The target was a carboxymuconolactone decarboxylase family protein from Actinomycetes.

Target sequence: MTTPTRPQADRPPFLDKTNPDVFAALGDVAGQVSDACEAAGLDRVDIELLNVAISQRNGCAYCTDLHTRRARKAGADQQLLDALPVWGESALFTDRQRAILDLGLTITSLPSPRRRRRAIRAGRRHLTVDQLAAVEWSAILMNAFNRVSIMSEHPVKRRSTPKNKG

Starting nanobody (both chains numbered sequentially): QVQLQESGGGLVQAGGSLRLSCTYSGQPFFLYKLGWFRQAPGKERETVATIRWLDGSTQYADAVKGRFTISRDNAKDTVYLEMNSLKPEDTAVYYCASKDTDGGGWLYWNWGQGTQVTVSS

Structure prediction before any mutation:
Amino acid sequence: MTTPTRPQADRPPFLDKTNPDVFAALGDVAGQVSDACEAAGLDRVDIELLNVAISQRNGCAYCTDLHTRRARKAGADQQLLDALPVWGESALFTDRQRAILDLGLTITSLPSPRRRRRAIRAGRRHLTVDQLAAVEWSAILMNAFNRVSIMSEHPVKRRSTPKNKG
Amino acid sequence: QVQLQESGGGLVQAGGSLRLSCTYSGQPFFLYKLGWFRQAPGKERETVATIRWLDGSTQYADAVKGRFTISRDNAKDTVYLEMNSLKPEDTAVYYCASKDTDGGGWLYWNWGQGTQVTVSS
């Protein structure tokens, strides 16, 4: 018995391949945002937690897989990542991390102006103006990359478990 | 991840010239910058020159401005450093580097193994 596969004709175009110059320009903006994060003194762990949270909210399997690995590389432990989908109910996150996550998810959902202003005020208690702006740009870009990957149906490859080589 | 391979280092007399080459391969999600860095014994690694992937704009350390030129050849996936008017203080291991990522977020420098440049008086 074989597992059904999706016919080739039904696959959407890979947006990053179909319009490579457009994608390259988006990548350059991401580079500049990364520079802004560094210049503002943001923590790589906090930005990758934000990237995972946004990707989980938008349902991007490719981006969730990628940024979970990057968060681990940056120093987030597995317990922290396990709690991330329910960060509001967990004591594992610092107040600064909570403000960053709230701000990025606010940008993702674009709620009422009152709610948006509340998120910005809470963010300013823990972030400088430059840090807050870089977090907002990071969240905007993660939403854009989520959409590219979701609409392109970028695959998540199963990674092999290392065993006896030889 | 991008693989980087430098070549072209060696021994040269002061006032001489060298051309370093770096081929890059592999699949980043996007490439933001390429560059050359150097590290002399007992010193921290320092930026020599960078080139922005999208528009080709360049930046140089003050110590090499006017003497060194970074360039790229996209058809060969190669970045170059033309080094002219070399001085003994340019003696260092020179590293090719790329600032890239496979999917947004915080970009990382990916380093080659380095090539030795020695400038004798």

All structures and binding outcomes below were predicted by computation, not measured.

With G105I/W106Y, both in CDR3, the binder was predicted to hold the target about as tightly as before. I105 reached the target's hydrophobic L141, M142 and F145, but Y106 lost tryptophan's contacts with target E38, L42 and D43. Gain and loss may have cancelled, and the starting design remained the incumbent.

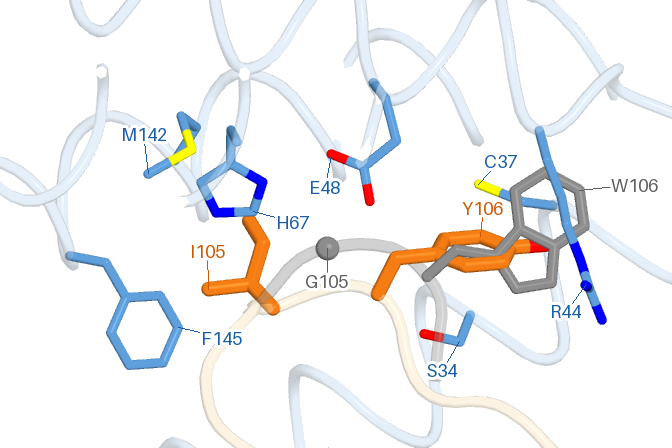
G105I/W106Y near target C37, R44, M142 and F145, with old side chains gray, new ones orange and target residues blue. Only one of the repeated predictions is pictured each time, with dashes for its possible hydrogen bonds; the text counts only contacts that most of the models share.

Predicted engagement of the target by the G103F/G105T variant intensified. F103 kept glycine's backbone hydrogen bond to target H67 and added a ring against a largely hydrophobic pocket including F23, F145, V148 and H154. T105 hydrogen-bonded to target N51 and S138 while touching L141, suiting a partly polar site. Filling both spaces probably outweighed the loss of bonds to target E38 and R70, and this variant became the incumbent.

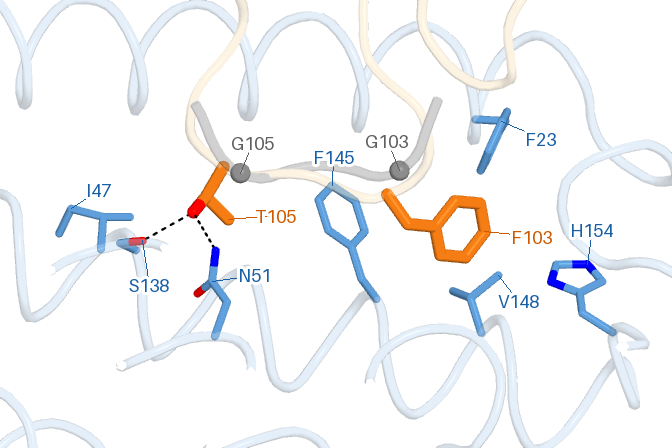
G103F/G105T with target F23, N51, S138, F145 and V148.

The binder carrying F30D/F103Y/W106L/Y108Q roughly matched the incumbent in predicted binding. In CDR1, D30 gave up most of phenylalanine's nonpolar contacts. Y103, however, stayed in the pocket and hydrogen-bonded to target D16, while L106 and Q108 still lay against target R44. These changes may have balanced, and none was retained.

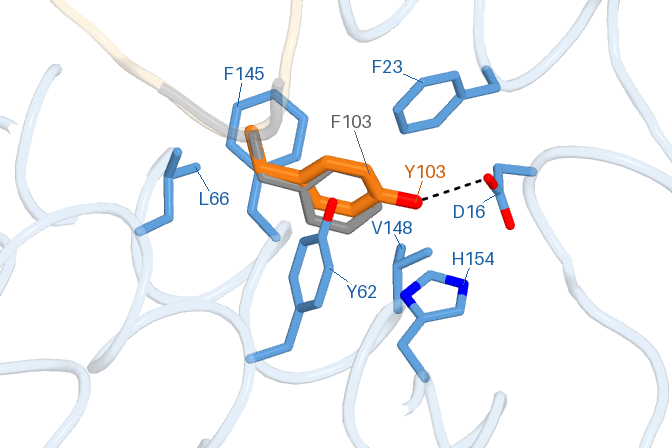
F103Y with target D16, F23, Y62 and F145.

With F29L/F30T/W106Y/Y108E, the modelled complex seemed more tightly bound. Y106 kept most of tryptophan's contacts and hydrogen-bonded to the backbone of target L42, E108 placed an acid beside target R44, and binder D102 regained its salt bridge to target R70. L29 and T30 touched less of the target than the phenylalanines had, suggesting that those rings were dispensable. All four replacements were carried forward, their separate contributions unresolved.

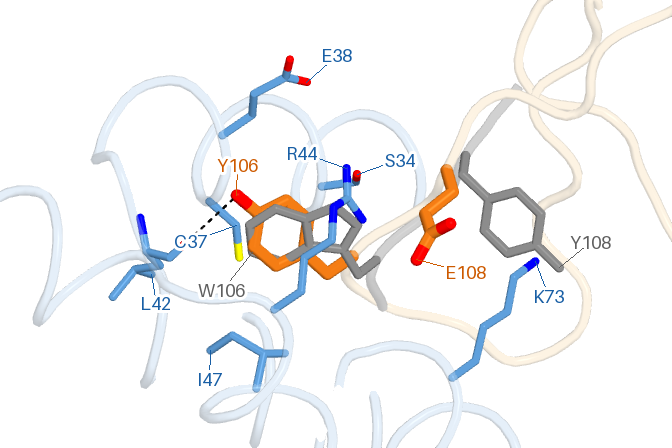
W106Y/Y108E with target E38, L42, R44 and K73.

With L29I/Y32W, in CDR1, predicted binding appeared about as tight as the incumbent's. Position 29 lost only a marginal contact. W32 covered the same target helix as tyrosine, from D28 to D35, and still hydrogen-bonded to D35, so either hydrogen-bonding aromatic seemed acceptable. The incumbent stood.

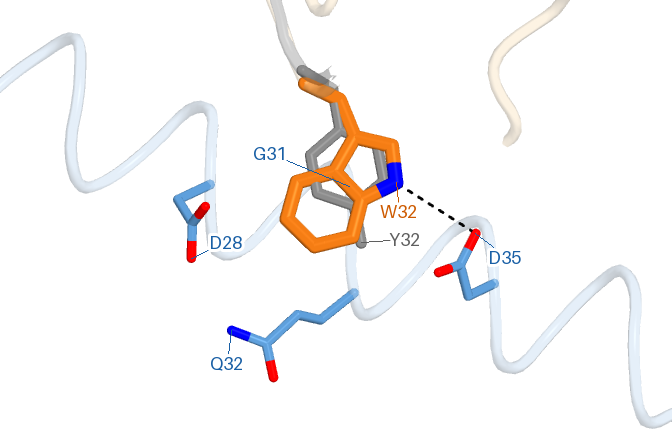
Y32W with target D28, G31, Q32 and D35.

Modelled engagement by the T30G/F103G/T105I/Y106W variant waned sharply. G103 emptied the aromatic pocket, and G30 only grazed the target. I105 added nonpolar contacts but could not reproduce threonine's hydrogen bonds to target N51 and S138. W106 still fitted its site, so the losses at 103 and 105 were the likelier causes. The variant was discarded.

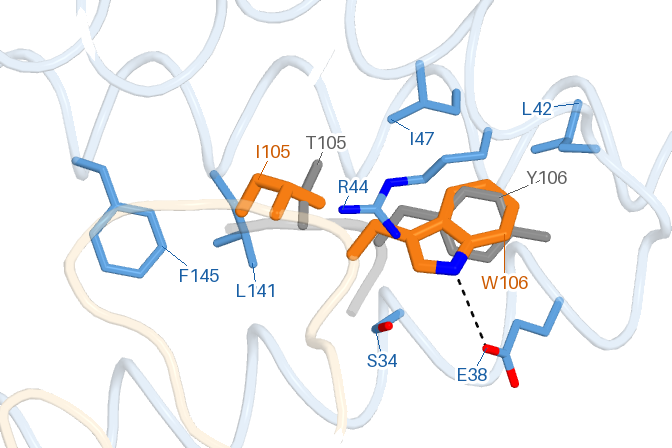
T105I/Y106W with target E38, R44, L141 and F145.

The L54V/T105M/Y106F/L107S binder fell far short of the incumbent in predicted binding. M105 reached more hydrophobic residues but again forfeited threonine's hydrogen bonds, and F106 lacked the hydroxyl that had bound the backbone of target L42. S107 lost leucine's packing against target S34, and V54, in CDR2, no longer reached target A24. Added nonpolar contact apparently could not compensate, and the incumbent was kept.

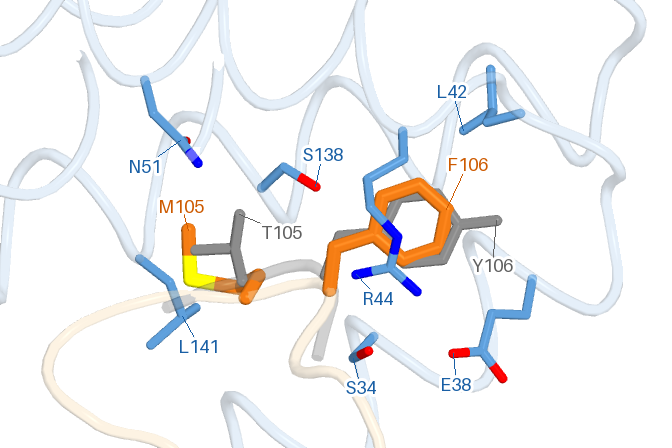
T105M/Y106F with target L42, N51, S138 and L141.

With L29F/T30G/F103G/Y106W, the predicted complex seemed looser. The pocket was vacated again, G30 left the target, F29 merely brushed target Y62, and W106 lacked tyrosine's hydrogen bonds. The decline was milder than with T30G/F103G/T105I/Y106W, consistent with a benefit from T105, although position 29 also differed. Nothing was carried forward.

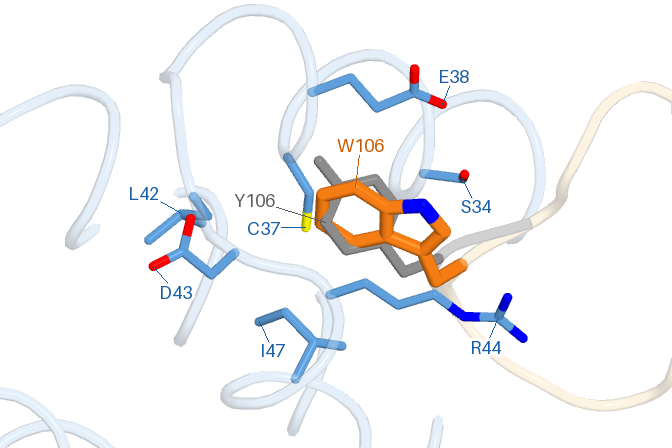
Y106W with target C37, E38, L42, R44 and I47.

With L29F/K33L/T101I/Y106E, the binder was expected to hold the target less tightly. E106 formed a salt bridge with target R44 but abandoned the ring's contacts with C37, E38 and L42, suggesting that charge pairing was a poor substitute for coverage. I101 added contact with target F23, whereas F29 and L33 made no lasting contact. The incumbent remained.

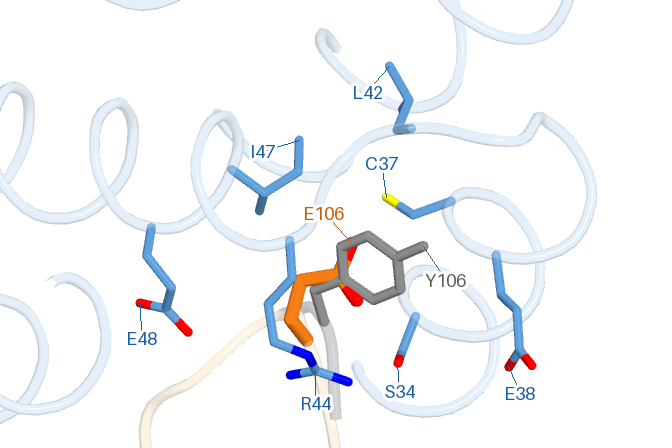
Y106E with target C37, E38, L42 and R44.

Predicted engagement by the Y32L/D102E/Y106F/L107T variant fell steeply. L32 lost contact with target Q32 and D35, the longer E102 lay against target L66 instead of pairing with R70, and F106 lost the hydrogen bond to L42. T107 kept its backbone bonds but not leucine's packing against target S34. The loss of several polar anchors probably explained the decline, and the variant was set aside.

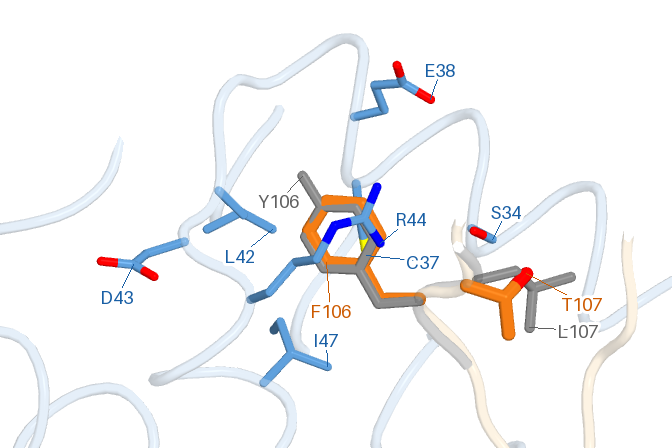
Y106F/L107T with target S34, L42, R44 and I47.

The Y32S/R52Y/G104L/Y106D binder greatly underperformed the incumbent in predicted binding and was not retained. It could not be placed reliably on the target, so its contacts were unknown. It lacked two interface tyrosines and the arginine that had paired with target D28, and leucine may have crowded the space that G104 occupied near target A30 and L141.

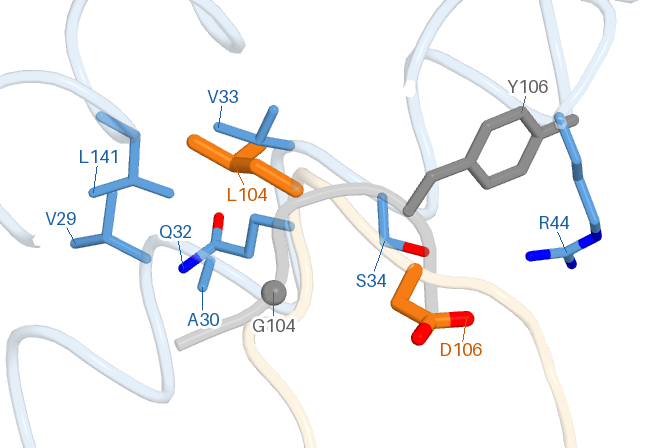
G104L/Y106D overlaid on the incumbent's pose, with target A30, S34, R44 and L141.

With Y32F/K33R/R52Y/L54I, the complex seemed more loosely bound in the model. F32, lacking a hydroxyl, lost the hydrogen bond to target D35, and Y52 lost the salt bridge to target D28. I54 no longer reached target A24, while R33, like lysine, only skimmed D35. This acidic helix face appeared to prefer donors and positive charge, and the incumbent was unchanged.

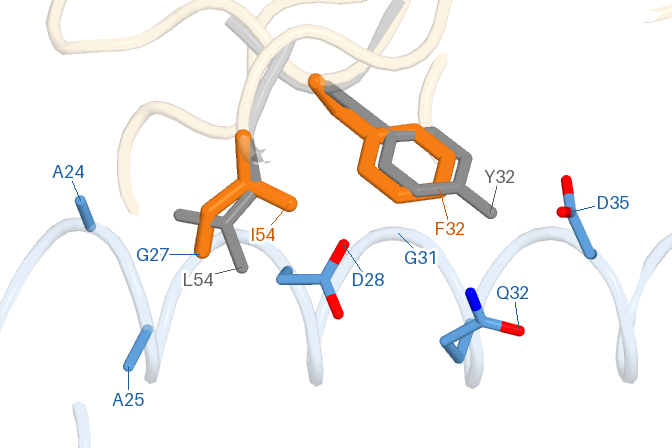
Y32F/L54I with target A24, D28, Q32 and D35.

With P28T/L34I/D55S/F103W, the binder was predicted to grip the target more tightly. W103 preserved phenylalanine's contacts and extended to target D16, L66 and S149, while binder T101 gained a hydrogen bond to the backbone of target G27. Fuller occupation of the pocket was the likeliest explanation, although the other three replacements, none in steady contact, could have acted indirectly. This variant became the incumbent.

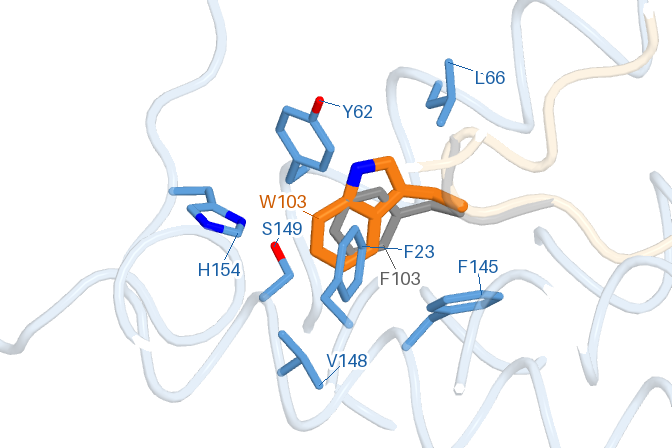
F103W with target F23, Y62, L66, F145 and S149.

Computed engagement by the T28K/W103E/T105G/E108Y variant weakened greatly. E103 hydrogen-bonded to target S149 but filled less of the pocket and put a charge among aromatic rings, probably at a cost. G105 lost the bonds to target N51 and S138, Y108 lost a salt bridge to target K73, and K28 stayed clear of the interface. The variant was dropped.

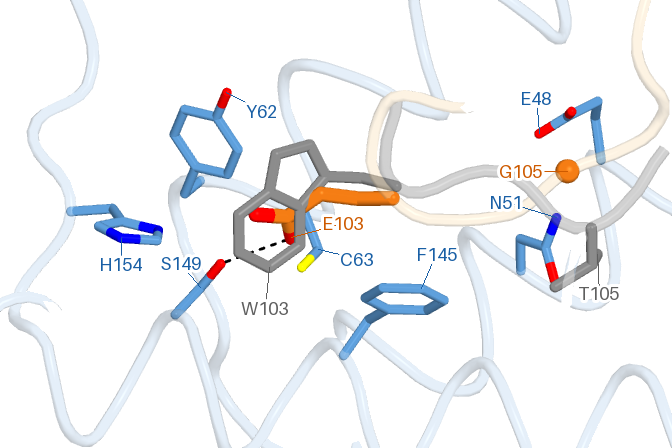
W103E/T105G with target N51, Y62, F145 and S149.

The K33D/L54G/Y106L/E108K binder lagged far behind the incumbent in predicted binding and was not kept. No dependable binding geometry emerged. In the incumbent's arrangement, D33 would have faced target D35 and K108 target R44 and K73, plausibly turning attraction into repulsion. G54 and L106 also removed side-chain bulk from the interface.

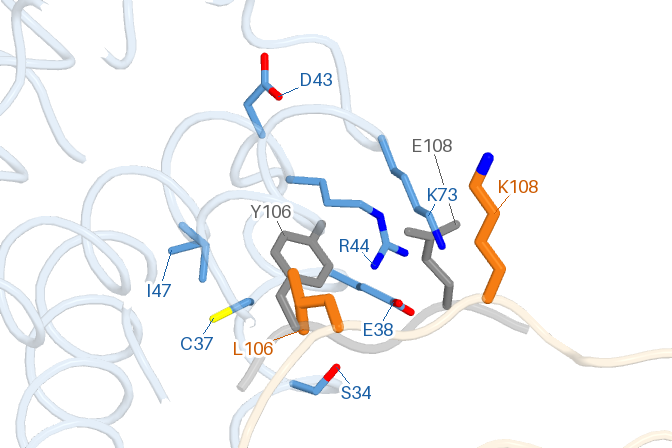
Y106L/E108K with target E38, R44, I47 and K73.

With Y32M/K99R, the modelled complex seemed much more loosely bound. M32 held none of tyrosine's contacts. R99, in CDR3, paired with target D35 as well as E38 but came close to the like-charged R44. The binder shifted, and its R52 lost the salt bridge to target D28. Either replacement could have driven the shift, and neither was retained.

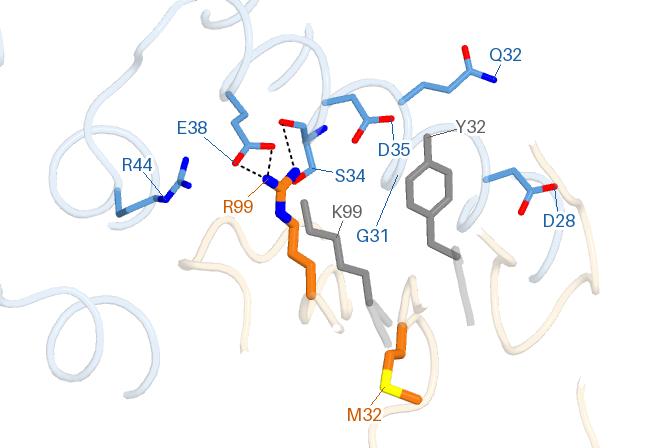
Y32M/K99R with target D28, D35, E38 and R44.

The best design overall therefore carried P28T/F29L/F30T/L34I/D55S/G103W/G105T/W106Y/Y108E. Its interface was modelled with confidence, and it was predicted to bind far better than the starting nanobody.

Final sequence: QVQLQESGGGLVQAGGSLRLSCTYSGQTLTLYKIGWFRQAPGKERETVATIRWLSGSTQYADAVKGRFTISRDNAKDTVYLEMNSLKPEDTAVYYCASKDTDWGTYLEWNWGQGTQVTVSS

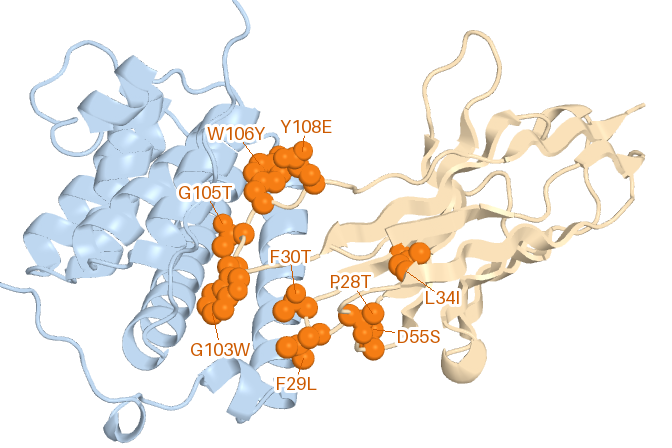
The final complex, with the target pale blue, the binder pale orange and side chains differing from the start as orange spheres.

The predictions favored an interface carried mainly by CDR3, although no replacement was tested alone. Binder position 103 called for a large aromatic, with tryptophan in the best design, in the pocket lined by target F23, Y62, F145 and V148. Position 105 favored threonine, which could hydrogen-bond to target N51 and S138 while touching L141. Tyrosine at 106 combined coverage of target C37, R44 and I47 with a bond to the L42 backbone, and leucine suited 107, against target S34. Outside CDR3, position 32 favored an aromatic able to hydrogen-bond to target D35, whereas 29 and 30 did not need rings.

The favored charges complemented the target: binder K33, R52 and K99 faced target D35, D28 and E38, respectively, while binder D102 faced target R70 and binder E108 lay by target R44 and K73. Features to avoid, judging from the combinations predicted to bind less well, were glycine or an acid at 103, an acid at 106, loss of the hydrogen-bonding group at 32, reversed charges at 33 and 108, and possibly bulk at 104.